User: The target is the Activator of Hsp90 ATPase homologue 1/2-like C-terminal domain-containing protein from Micrococcales.

Target sequence: MTDLGYDIERTFDAPRDLVWKMWTDPQHFSYWWGGTAVDVPLESITFDVRPGGVWNAQMVGEGWSINWVGEFWEVDEPEKLVIAFTDDASNPARDTFTVVLTEHGDGTHMLLQQRGGNLTAEQYEQAREGTASFMDAMAERLAEVQTS

Starting minibinder: MLEAIFDRLRAEVPDLADGDPAPIRAFKQLMYEAYRVALEIARRRGRFRRADRGALYMASYKLDRLVDRGAPPEELLPMVDAYEAEVRAFLARQ

Predicted structure:
Amino acid sequence: MTDLGYDIERTFDAPRDLVWKMWTDPQHFSYWWGGTAVDVPLESITFDVRPGGVWNAQMVGEGWSINWVGEFWEVDEPEKLVIAFTDDASNPARDTFTVVLTEHGDGTHMLLQQRGGNLTAEQYEQAREGTASFMDAMAERLAEVQTS
Amino acid sequence: MLEAIFDRLRAEVPDLADGDPAPIRAFKQLMYEAYRVALEIARRRGRFRRADRGALYMASYKLDRLVDRGAPPEELLPMVDAYEAEVRAFLARQ
Repeated sequence: MTDLGYDIERTFDAPRDLVWKMWTDPQHFSYWWGGTAVDVPLESITFDVRPGGVWNAQMVGEGWSINWVGEFWEVDEPEKLVIAFTDDASNPARDTFTVVLTEHGDGTHMLLQQRGGNLTAEQYEQAREGTASFMDAMAERLAEVQTS
Repeated sequence: MLEAIFDRLRAEVPDLADGDPAPIRAFKQLMYEAYRVALEIARRRGRFRRADRGALYMASYKLDRLVDRGAPPEELLPMVDAYEAEVRAFLARQ
């Protein structure tokens, strides 16, 4: 059960503290979470970035929405973040995102893992493909922030 | 062209109006395969730059979660429509 999930590894041309902000600063998170064709209203995001702190956001598409609820489990800035989350607050089951950031030259290597049992193995493969596409939006945001 | 291929595949899907989960899962899998074919065609043609797969994936995710937790037809059917709309929007951008 806990073996189900996926890994994504990505190198970004940005320092770790900026990649950390992509995950922890609502203004940056709202840009890339779910890609650029969904809306993550800034006012819907509540991040209390510490162990046990709240991790909540809403995602809105055409004719659908998801209410993400969760909490931070580990916050070791700027190296490691663990978030437990779900789209169904009525069910106690949670998946985790684990984000590990290491220096890679002047940039950052990110290991992202999703684990849990909220999805099937096939659905986790689809999740890997979709989440990898969100990383393109994150890279775009990182480049934008660094050029101003 | 991709939309015409999708329209032919869509016409072969069983009627979803009853909200039965097995036909909805089959429909979703068909749509997923169609979008993967569209992505491969776009990649081979060098047309990646306007593909945004996030909305498509998240609609697919939401539908899966509703089906898997046994949501009733009044929740499922609007989500089937929303998912199909996301697939069509994605194909139109390719």

All structures and binding effects here are predicted from computer models, not measured.

Is complex formation predicted to be favoured or disfavoured by the binder edits L39I and E86Y?

Expert: Favoured, and this variant becomes the running best. On binder helix 4, Y86 keeps the glutamate's hydrogen bond to target W64, adds one to the E62 backbone and packs against both residues. Position 39, on helix 2, makes no steady contact either way, so the aromatic ring is the likelier cause, though the edits come together.

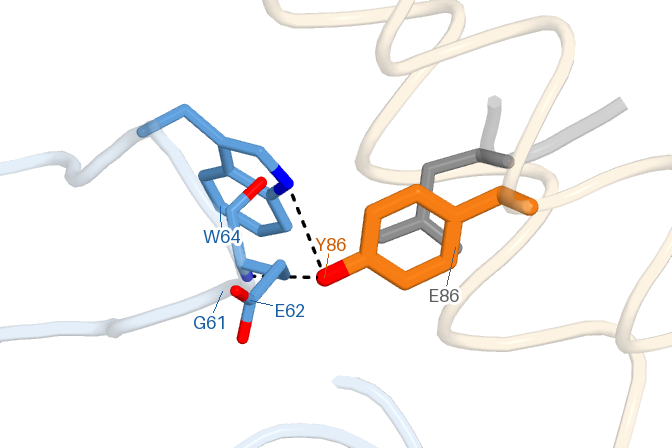
E86Y beside target G61, E62 and W64, with the old side chain gray, the new one orange and target residues blue. In every panel, a dashed line is a polar contact in that particular model; the text counts only contacts that most of the models share.

User: By your best estimate, does Y61K strengthen, weaken or preserve binding?

Expert: It weakens it greatly, by this estimate. Y61, on helix 3, rests against target I66 and W68 and hydrogen-bonds to D87. With lysine, no reliable binding position emerges. A flexible, charged chain probably cannot replace the ring on that hydrophobic patch.

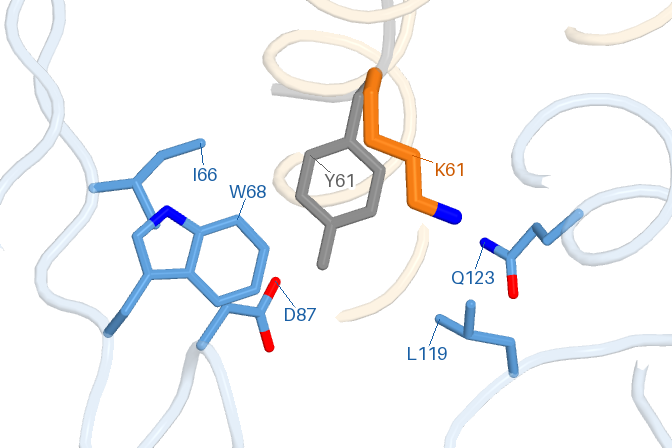
Y61K, overlaid on the earlier design's pose, near target I66, W68 and D87.

User: Would R36H with A82R hurt the binder's grip?

Expert: No, predicted binding holds steady, so the running best stays. On helix 2, H36 trades arginine's glancing contact with target E129 for a hydrogen bond to Q126. On helix 4, A82 grazes target E62, whereas R82 lies against G63. These new contacts bring no clear net benefit.

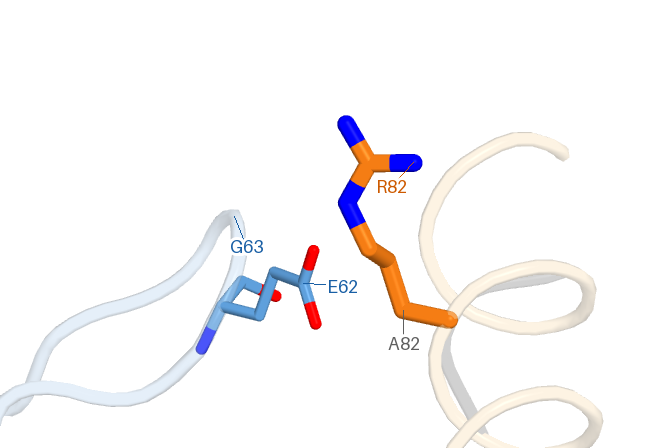
A82R near target E62 and G63.

User: Should R53H with M79R be considered a gain-of-binding variant?

Expert: No, it is predicted to lose binding heavily. On helix 3, H53 keeps arginine's contact with target S133 and adds E129. On helix 4, M79 packs against target W64, but R79 turns to G63, and binder Y86 loses its hold on W64 and its hydrogen bond to E62. That disruption suggests M79R is the costlier edit.

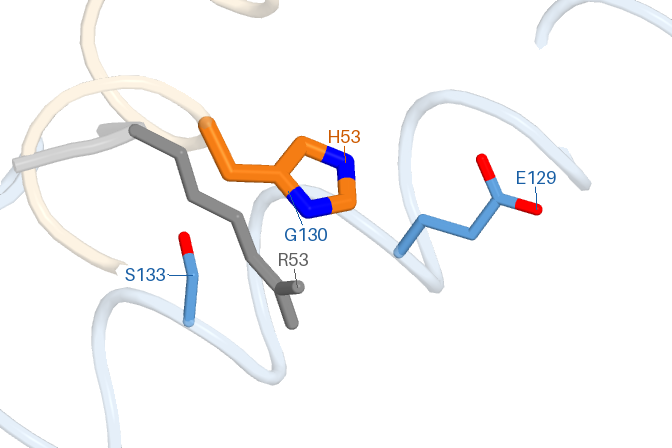
R53H near target E129, G130 and S133.

User: Do K28L and Y32L together favour or disfavour the modelled complex?

Expert: They strongly disfavour it. On helix 2, L28 loses lysine's faint contact with target Q123, while L32 touches Q126 as tyrosine does. Elsewhere, binder Y57 slips off target A127 and F134. That shift may matter, but neither edit can be singled out.

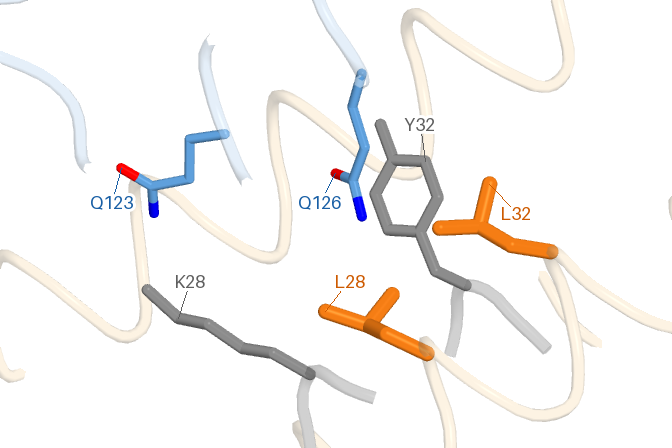
Y32L and K28L near target Q123 and Q126.

User: What is your estimate for Y57L: stronger, weaker or preserved binding?

Expert: Weaker, by this estimate. Y57, on helix 3, lies along a target helix, covering Q126, A127, G130 and F134. Leucine reaches only E129 and G130. Small alanine and glycine residues leave room for a broad ring, which leucine probably cannot fill.

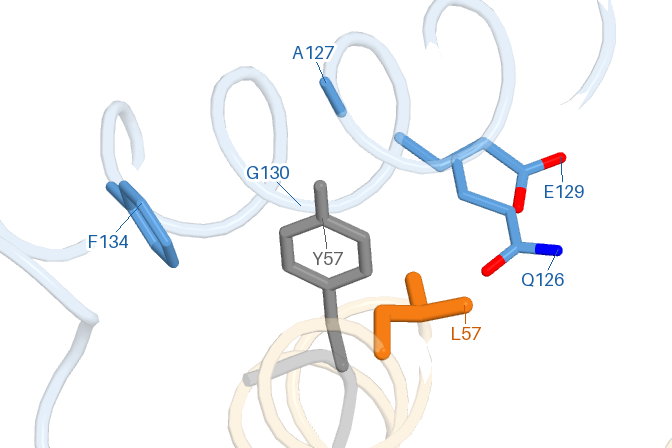
Y57L beside target Q126, A127, E129, G130 and F134.

User: Would Y57W with Y86I loosen the grip?

Expert: Yes, it is expected to weaken binding. W57 covers the same target residues as tyrosine. I86 still packs against target E62 and W64, but its side chain cannot hydrogen-bond, and both bonds disappear. That is a plausible cause, although tryptophan may carry its own cost.

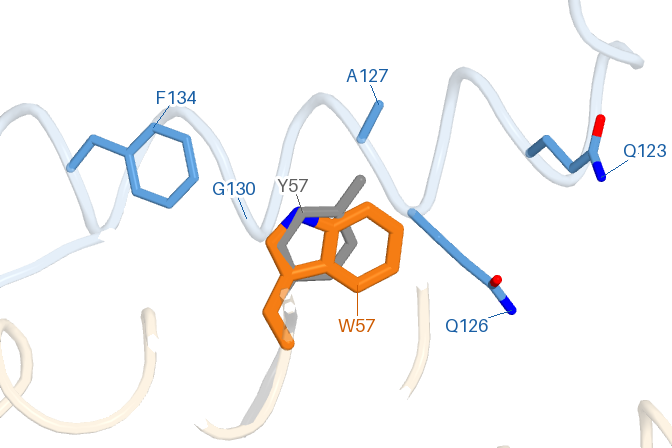
Y57W beside target Q126, A127, G130 and F134.

User: Does G54Y count as a gain-of-binding variant?

Expert: No, the predicted loss is large. G54, on helix 3, sits just against target G34, G35, S133 and F134. With tyrosine, the model cannot place the binder reliably. Glycine probably permits a close approach that a bulky ring blocks.

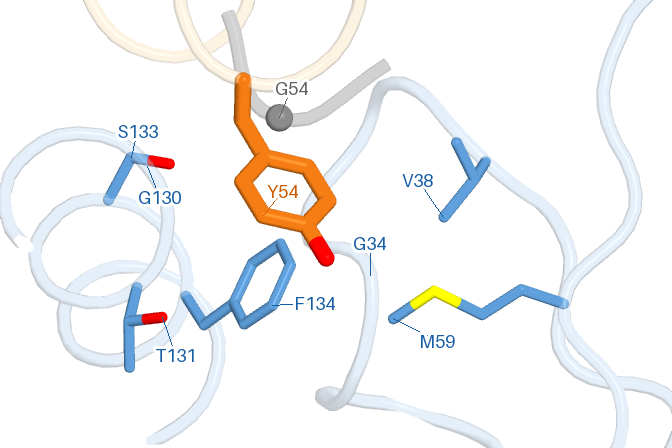
G54Y near target G34, V38, M59, S133 and F134.

User: Is complex formation favoured or disfavoured by R53H with D68E?

Expert: Neither; predicted formation is about the same, and the edits are not kept. H53 again touches target E129 and S133. Also on helix 3, E68 loses aspartate's hydrogen bond to target Q123, apparently at little cost. Since R53H is tolerated here, M79R looks more responsible for the earlier drop.

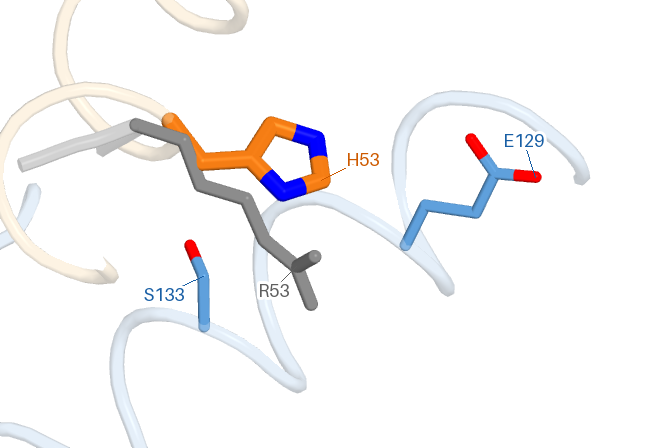
R53H beside target E129 and S133.

User: Could you estimate whether Y32R strengthens, weakens or preserves binding?

Expert: It strengthens it, by this estimate, and joins L39I and E86Y in the running best. Y32 packs against target Q126, whereas R32 reaches E122. A long, positive side chain plausibly suits that acidic neighbour, although the modelled contact is packing rather than a salt bridge.

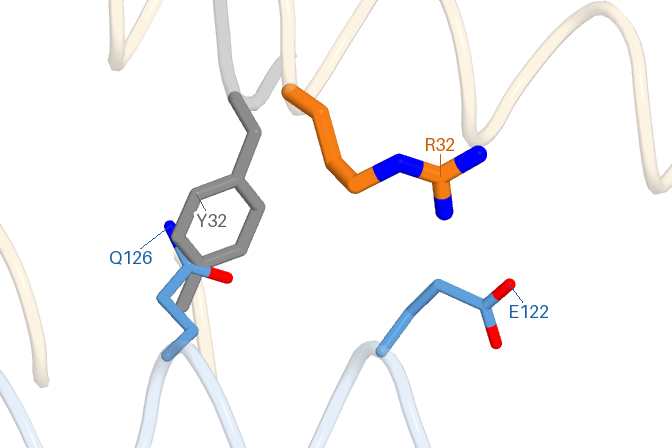
Y32R near target E122 and Q126.

User: Would Y86W hurt the binder's hold?

Expert: No, predicted binding holds steady, and tyrosine stays. W86 keeps the packing on target E62 and W64 and the bond to the E62 backbone. It adds contact with A37 and G61 but loses the hydrogen bond to W64, and these changes may offset each other.

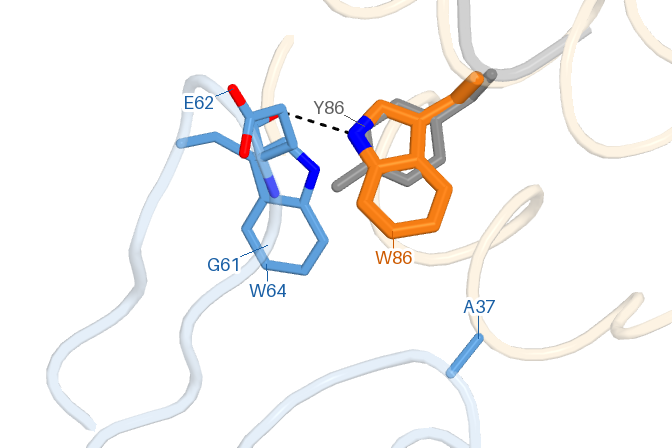
Y86W beside target A37, G61, E62 and W64.

User: Should D68H be considered a gain-of-binding variant?

Expert: No, it loses binding in the prediction. H68 gives up the hydrogen bond to target Q123 and finds no steady partner. The variant with E68 loses that bond too without a clear penalty, so the contacts do not fully explain this. Keeping a negative charge may matter.

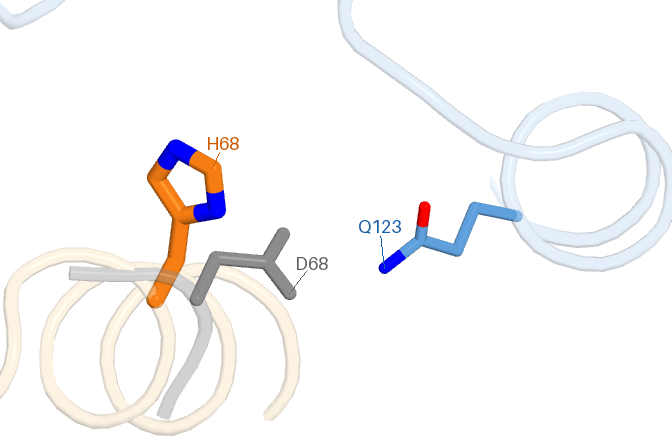
D68H near target Q123.

User: Do R53Q and S60R favour or disfavour complex formation?

Expert: Neither, in the prediction, so the running best is unchanged. On helix 3, Q53 only grazes target E129 and S133, while R60 packs against Q126, which serine scarcely reaches. Binder R32 and R49 gain salt bridges to target E122 and E140, without a net advantage.

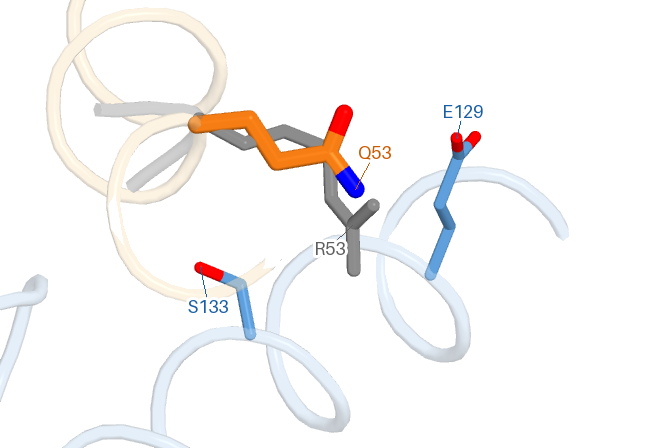
R53Q near target E129 and S133.

User: What is your best estimate of how Y57E affects binding?

Expert: It weakens it greatly, by this estimate. Like leucine, glutamate touches only target E129 and G130, giving up Q126, A127 and F134. It also puts a negative charge beside E129, and that repulsion may explain why it fares worse than leucine.

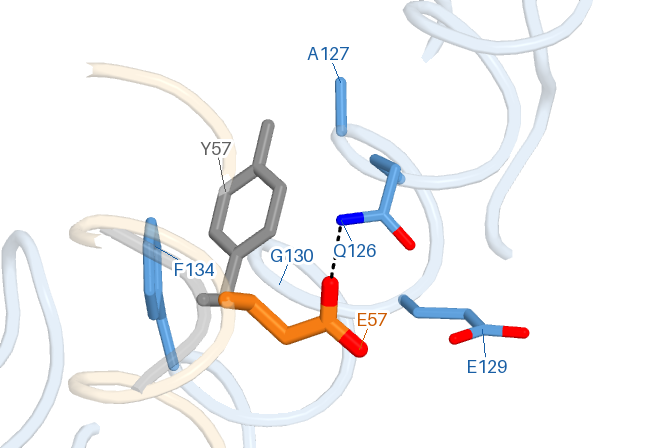
Y57E beside target Q126, A127, E129, G130 and F134.

User: Would Y35M with A55V hurt the grip?

Expert: Yes, predicted binding weakens. On helix 2, Y35 packs against target Q126, which methionine only brushes. On helix 3, V55 keeps alanine's contact with target A37 and adds V38. Either the lost ring or crowding by the branched valine could be responsible.

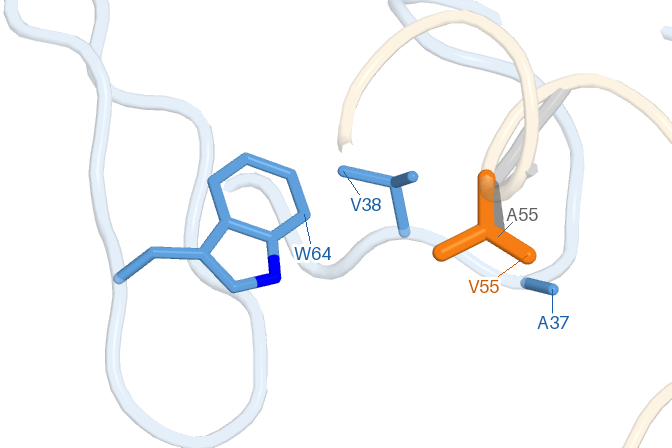
A55V near target A37, V38 and W64.

User: Is A55Q with R69E a gain-of-binding variant?

Expert: No, it is predicted to lose a great deal. Q55 still touches target A37. R69, on helix 3, forms salt bridges with target D87 and D88 and hydrogen-bonds to the D87 backbone. E69 loses these and sets a like charge near D88. Charge reversal is the likely culprit, though the larger Q55 may contribute.

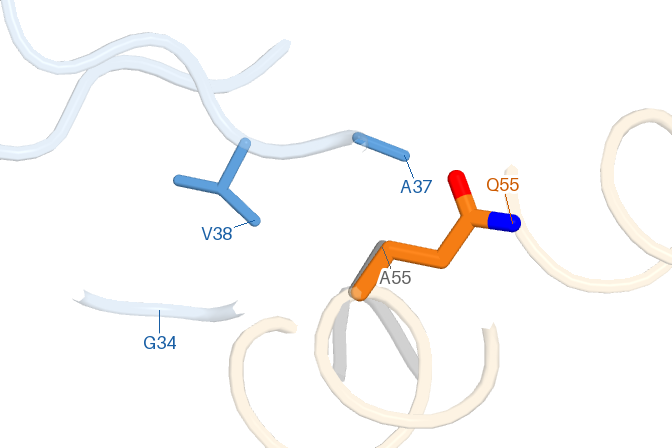
A55Q near target G34, A37 and V38.

User: Which design comes out best overall?

Expert: The one carrying Y32R, L39I and E86Y. It is predicted to bind far better than the start, with a confidently modelled interface.

Final sequence: MLEAIFDRLRAEVPDLADGDPAPIRAFKQLMREAYRVAIEIARRRGRFRRADRGALYMASYKLDRLVDRGAPPEELLPMVDAYEAYVRAFLARQ

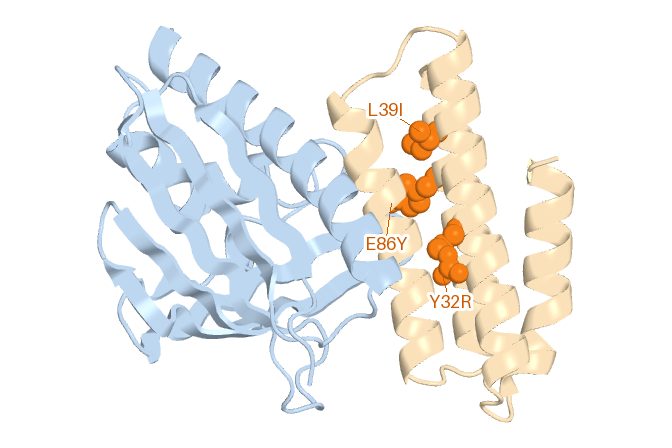
The whole final complex, with the target pale blue, the binder pale orange and side chains that differ from the start as orange spheres.

User: What does this target want from a binder?

Expert: The predictions favour an interface carried by binder helix 3. It needs a broad ring at 57 over target A127, G130 and F134, a tyrosine at 61 that meets I66 and W68 while bonding to D87, and glycine's small size at 54. Alanine is the safest choice at 55.

Around target W64, they favour binder M58, a hydrophobic M79, and an aromatic residue able to hydrogen-bond at 86, either tyrosine or tryptophan. Positive side chains suit the target's acidic spots: binder R65 and R69 at D87 and D88, and R32 near E122. Binder position 68 appears to prefer an acid, while 53 seems tolerant.

The predictions argue against bulk at 54, leucine or glutamate at 57 and lysine at 61. Less certainly, because they come from paired edits, they also argue against arginine at 79, a negative charge at 69, and leucines at both 28 and 32.